Engineer: The target is a CMP/dCMP-type deaminase domain-containing protein.

Target sequence: MKVRKPKPLNDAVLRDIALTGDDHELIAAANAVLERHYRPFWHMVAAALRSKDGRIWTGVHIGTTVGRLAICAEAVALGRAILEGDGTVQTAVAIRHPKPEEEDRELAVVPPCGGCREMILDHAPEAMVIVRDANGLIKLPVRTLLPLPYRR

Starting binder: SRKKALVEKYLKKLKQVQSPLQAAALMKEVMRDFKAMGISAPMTLYFLRLFRKVFRYYKEDAKKENYAEEDLRAIKEGLEDTERLMAEVRRAAQ

Backbone model:
Amino acid sequence: MKVRKPKPLNDAVLRDIALTGDDHELIAAANAVLERHYRPFWHMVAAALRSKDGRIWTGVHIGTTVGRLAICAEAVALGRAILEGDGTVQTAVAIRHPKPEEEDRELAVVPPCGGCREMILDHAPEAMVIVRDANGLIKLPVRTLLPLPYRR
Amino acid sequence: SRKKALVEKYLKKLKQVQSPLQAAALMKEVMRDFKAMGISAPMTLYFLRLFRKVFRYYKEDAKKENYAEEDLRAIKEGLEDTERLMAEVRRAAQ
Repeated sequence: MKVRKPKPLNDAVLRDIALTGDDHELIAAANAVLERHYRPFWHMVAAALRSKDGRIWTGVHIGTTVGRLAICAEAVALGRAILEGDGTVQTAVAIRHPKPEEEDRELAVVPPCGGCREMILDHAPEAMVIVRDANGLIKLPVRTLLPLPYRR
Repeated sequence: SRKKALVEKYLKKLKQVQSPLQAAALMKEVMRDFKAMGISAPMTLYFLRLFRKVFRYYKEDAKKENYAEEDLRAIKEGLEDTERLMAEVRRAAQ
């Protein structure tokens, strides 16, 4: 009988599963929306926002020929939370779909763009954001992503 | 909720996996219990993606280490099973 070498998961894999079940549910919701609605160029990113009452709001990026008119997935999701919910954001996440030519076919957590950092900070200064650093998934305050925000 | 508790239970067990054989056995438990509890397709697919990441980790590590034959088989079958199960879950959800 061969002796099996013990081989624990490395830190990177462990970081990806260390978040709470609620955080994983949020990622799963964004994944599902993206898999359903992905269109190269037009809908490449999805977002999910959890309100303080636990409801989840999703959105997809709206690609445009004139790039400055594109709408981030987070903005679409926030619009839904405002119109149909209480407009609160406890946690946010965005997921990118691979382009057709990419070999790695995994959906990937991406950080919010600078505009979405400003938008989330404006509407939900206490919100947490799920991002990926060099060591895996991490949840951190939106304030840490925009330490000296532009004030209106 | 009971669904949230089941998810937390299996996230904890997944963090404790120490071999591809353990990962394969755990995946079977997860699929059985998630079906019985009615866990959503998005959450089930997400767990299968986590298992795929674990099997890919072991696949890469097996290039560097002399794994036992049963572990090598568990990696190969695990990757094949995750893709098959994901397709089944997607079909059932449409």

Analyst: All structures and binding outcomes here are computed predictions, not measurements.

Engineer: The first binder mutant has phenylalanine in place of Val17, a loop residue grazing target Pro8 and Leu9, and lysine in place of Glu69, which lacks steady contact. What affinity change is expected?

Analyst: A large decrease, so the starting design stays. Phe17 rests against target Leu9, but binder Tyr58 loses its hydrogen bond to target Lys7's backbone. The ring may displace that target loop.

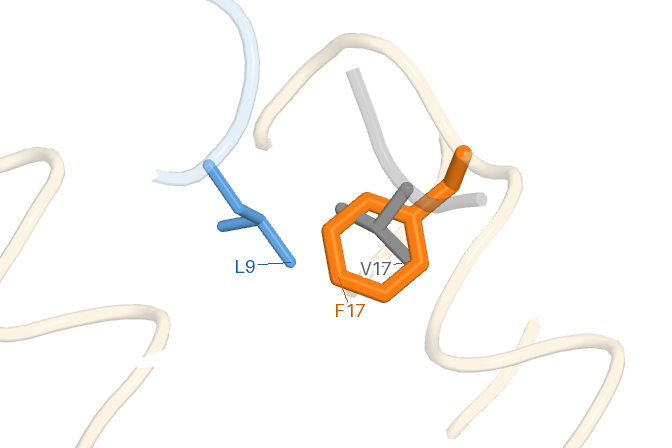
Phenylalanine (orange) in place of Val17 (gray), with target Leu9 (blue). Throughout, dashed lines are the polar contacts of just the one model drawn; the text counts only contacts that most of the models share.

Engineer: Take glutamine in place of Lys4, salt-bridged to target Asp22, and glutamate in place of Arg49, bridged to target Glu35 and Glu106. Is predicted binding tighter?

Analyst: No, less tight. Gln4 hydrogen-bonds to Asp22, while Glu49 faces the like-charged Glu35. These acidic partners probably prefer positive neighbors.

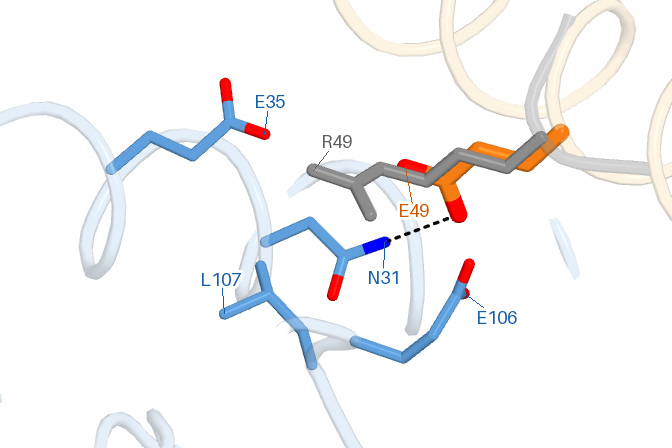
Glutamate in place of Arg49, with target Glu35 and Glu106.

Engineer: Next comes glutamine in place of Ser19, without steady contact, and phenylalanine in place of Tyr46, which hydrogen-bonds to target His24 from helix 3. Stronger or weaker?

Analyst: A much weaker predicted binder. Gln19 brushes the target, and Phe46 keeps tyrosine's packing but loses the hydrogen bond, a plausible cause.

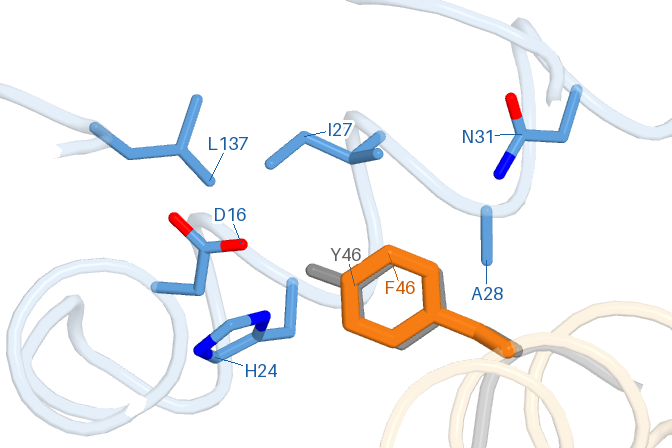
Phenylalanine in place of Tyr46, with target His24, Ile27 and Ala28.

Engineer: I'm considering ordering isoleucine in place of Val54, against target Leu9, with serine in place of Glu65, grazing target Lys7. Better or worse?

Analyst: Neither; predicted binding is about the same, so both are left out. Ser65 skims target Arg4, and Ile54 still meets Leu9, apparently doing valine's job.

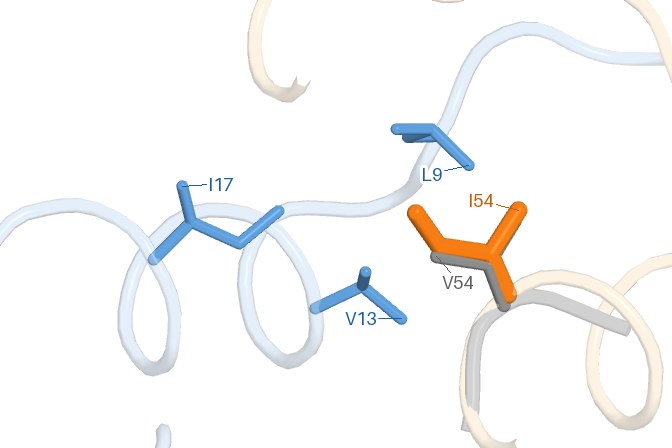
Isoleucine in place of Val54, with target Leu9, Val13 and Ile17.

Engineer: With leucine in place of Lys15, against target Leu14 and Ile17, and glutamate in place of Asp61, salt-bridged to target Lys7, does the binder hold on as well?

Analyst: Yes, and better, by prediction; this becomes the best design so far. Leu15, on helix 1, also reaches target Ala18, while Glu61 loses the bridge. Leucine probably suits that nonpolar patch better than lysine, though neither substitution is isolated.

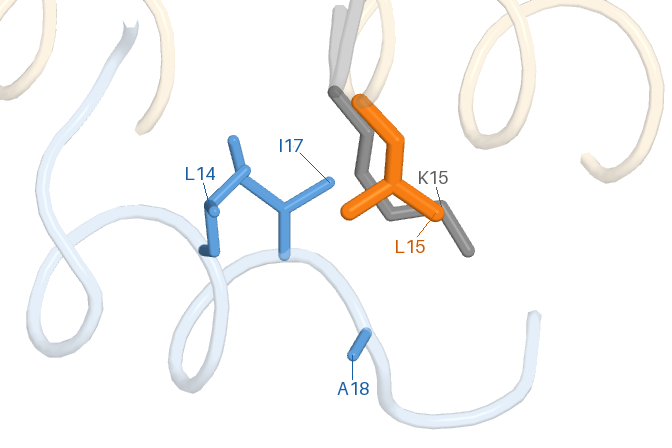
Leucine in place of Lys15, with target Leu14, Ile17 and Ala18.

Engineer: What affinity change is expected from tyrosine in place of binder Leu14, against target Ile17, and methionine in place of the salt-bridging Arg49?

Analyst: A large decrease. Met49 loses both bridges, and although Tyr14 still meets Ile17, binder Leu15 leaves target Ala18. Crowding or lost charge could be responsible.

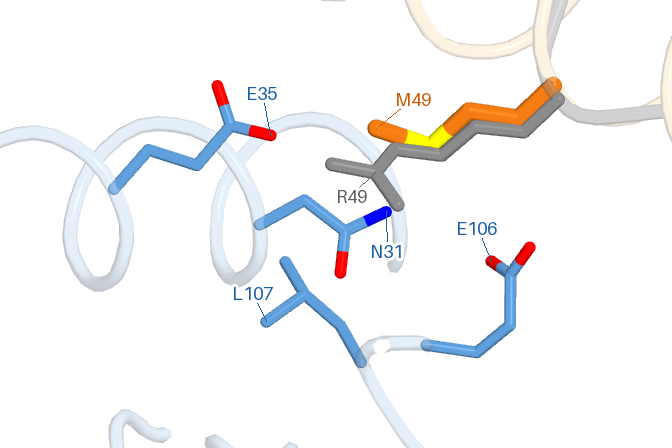
Methionine in place of Arg49, with target Asn31, Glu35 and Glu106.

Engineer: Take methionine in place of Leu15, on that nonpolar patch, and glutamate in place of Tyr58, which contacts target Pro6, Leu9 and Lys7's backbone. Does it bind more tightly?

Analyst: No, less tightly in the prediction. Met15 keeps leucine's contacts, while Glu58 trades tyrosine's for a salt bridge to target Arg4, probably a poor exchange.

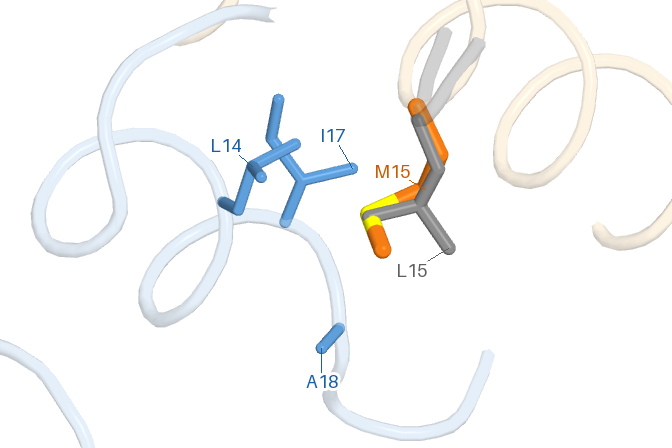
Methionine in place of Leu15, with target Leu14, Ile17 and Ala18.

Engineer: Methionine in place of the salt-bridging Arg49 returns, with aspartate in place of Tyr67, a loop residue against target Pro6. Stronger or weaker?

Analyst: Neither; predicted binding is equivalent, and neither is kept. Met49 again loses its bridges, while Asp67 gains one to target Lys7. This suggests Tyr14 drove the earlier large drop, unless Asp67 compensates here.

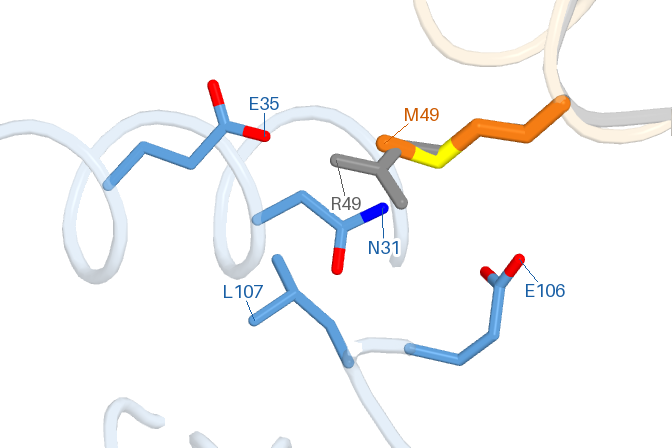
Methionine in place of Arg49, with target Asn31, Glu35 and Glu106.

Engineer: Suppose I order leucine in place of Met43, against target His24 and Glu25, and glutamine in place of Tyr46, which contacts target His24, Ile27 and Ala28. Better or worse?

Analyst: Better; predicted binding improves, making this the best design so far. Leu43 keeps methionine's contacts, Gln46 keeps the His24 hydrogen bond, and binder Leu50 gains target Asp16 and Ile17. A slimmer hydrogen-bonding residue may let helix 3 settle closer, though either substitution could contribute.

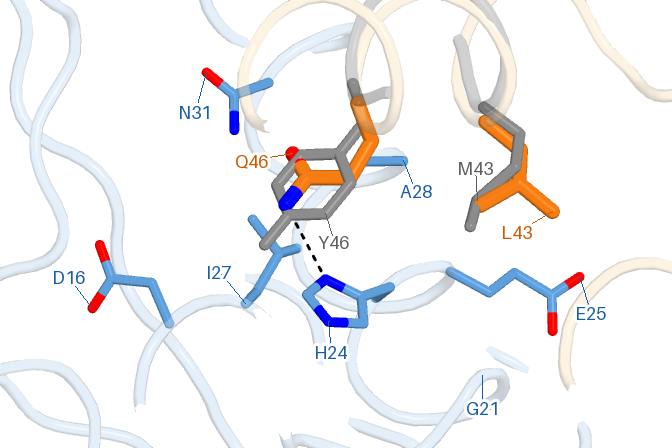
Glutamine in place of Tyr46 and leucine in place of Met43, with target His24, Glu25 and Ile27.

Engineer: With phenylalanine in place of Leu15, on the nonpolar patch, and serine in place of Pro42, against target Ala28 and Ala32, does it hold as well?

Analyst: Yes, just as well by prediction, so neither carries forward. Ser42 retains only Ala28. Phe15 covers the same patch, which seems to accept different hydrophobic shapes.

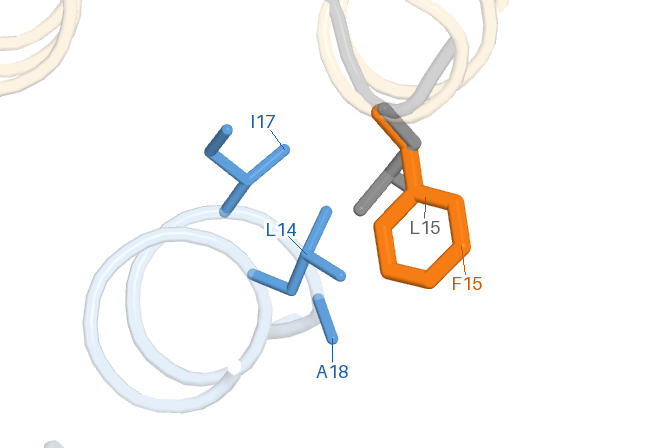
Phenylalanine in place of Leu15, with target Leu14, Ile17 and Ala18.

Engineer: Next is leucine in place of Glu61, grazing target Lys7, and glutamate in place of Tyr67, now contacting target Arg4, Pro6 and Lys7's backbone. What is the expected affinity change?

Analyst: None to speak of; neither is kept. Both lie against Lys7, and Glu67's salt bridge there may offset the lost tyrosine contacts.

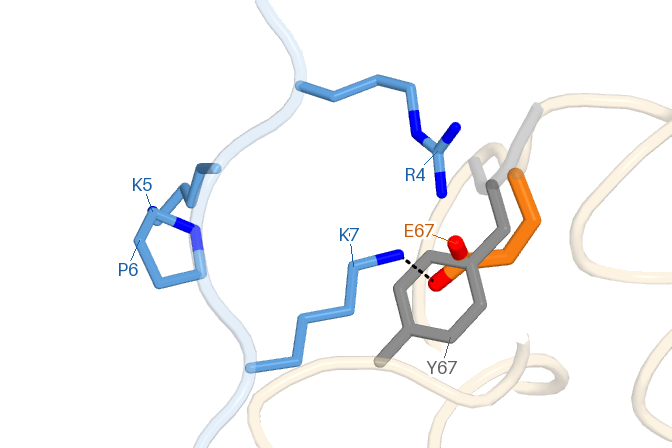
Glutamate in place of Tyr67, with target Arg4, Pro6 and Lys7.

Engineer: Does leucine in place of that same Tyr67, with asparagine in place of Arg90, salt-bridged to target Glu35, bind more tightly?

Analyst: No, just as tightly in the prediction, so both are set aside. Leu67 only skims the target loop, and Glu35 loses its bridges to binder positions 49 and 90. Those contacts appear dispensable.

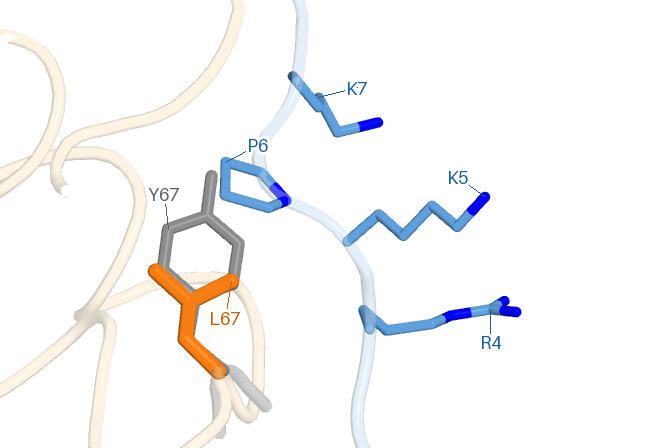
Leucine in place of Tyr67, with target Arg4 through Lys7.

Engineer: Consider glutamate in place of Gln46, hydrogen-bonded to target His24, and glutamate in place of Asp71, against target Pro6. Stronger or weaker?

Analyst: Neither; modelled binding is equivalent, and the best design so far stands. Both contacts persist, consistent with the hydrogen bond mattering more than charge at 46.

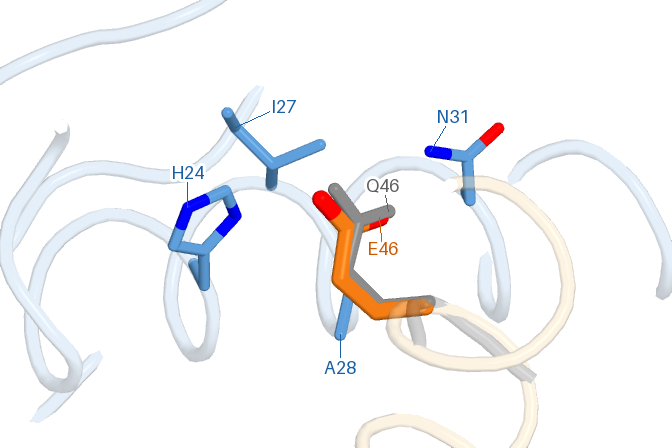
Glutamate in place of Gln46, with target His24 and Ile27.

Engineer: I might order tyrosine in place of Lys4, bridged to target Asp22, and tyrosine in place of Leu11, against target His24. Better or worse?

Analyst: Worse; predicted binding drops sharply. Tyr4 hardly reaches Asp22, and Tyr11 meets target Gly21 as well as His24. The lost bridge, added bulk or both may explain it.

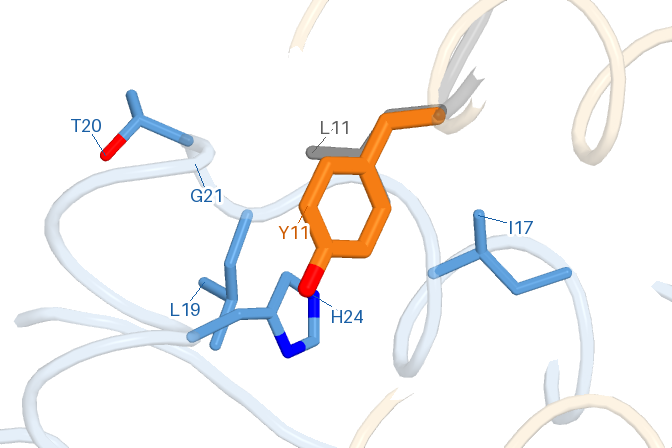
Tyrosine in place of Leu11, with target Gly21 and His24.

Engineer: With valine in place of Leu43, against target His24 and Glu25, and histidine in place of Tyr57, against target Pro8, Leu9, Asn10 and Val13, does it hold as well?

Analyst: Yes, just as well by prediction; neither is adopted. Both pack less, but His57 preserves tyrosine's hydrogen bond to Pro8's backbone, which may suffice.

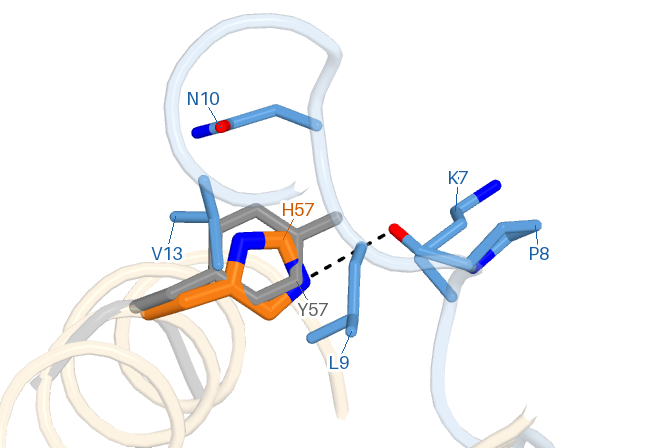
Histidine in place of Tyr57, with target Pro8, Leu9 and Asn10.

Engineer: What affinity change is expected from tryptophan in place of Val17, grazing target Leu9, and tyrosine in place of Leu43, against target His24 and Glu25?

Analyst: A decrease. Trp17 lies against target Lys7 and Pro8, and Tyr43 adds a hydrogen bond to target Gly21's backbone. These gains don't explain the loss, though bulk might.

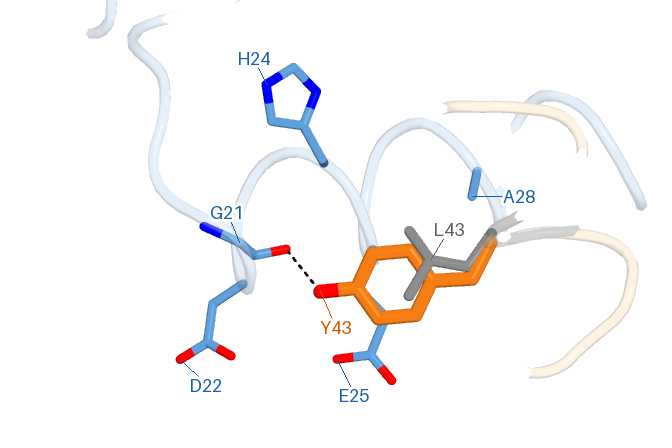
Tyrosine in place of Leu43, with target Gly21, His24 and Glu25.

Engineer: Which design is best overall?

Analyst: The one carrying Leu15, Leu43, Gln46 and Glu61, predicted to bind far better than the start: SRKKALVEKYLKKLLQVQSPLQAAALMKEVMRDFKAMGISAPLTLQFLRLFRKVFRYYKEEAKKENYAEEDLRAIKEGLEDTERLMAEVRRAAQ

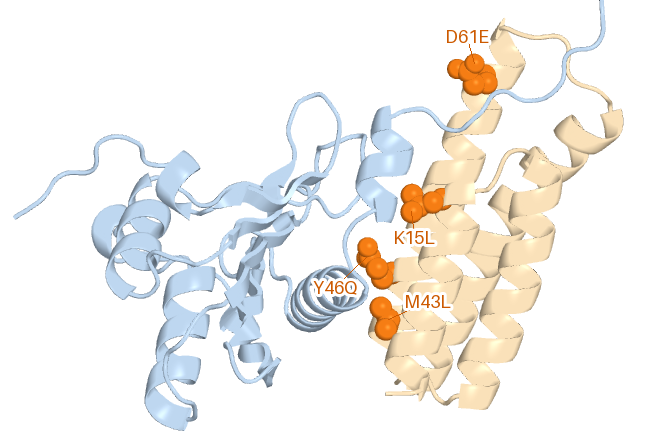
The final complex, with the target pale blue, the binder pale orange and substituted side chains as orange spheres.

Engineer: What does this target want from a binder?

Analyst: The predictions favor an interface carried by binder helices 1 and 3. That means a hydrophobic residue at 15 for target Leu14, Ile17 and Ala18, a hydrogen-bonding one at 46 for target His24, and aliphatic side chains at 11, 14 and 43. They also favor keeping Lys4 opposite target Asp22 and Tyr58 along the target's N-terminal loop, while binder positions 67 and 90 look tolerant.

Since the substitutions come in pairs, individual blame is an inference, but the predictions argue against large aromatics at 4, 11, 14, 17 and 43, phenylalanine at 46, and glutamate at 49 or 58.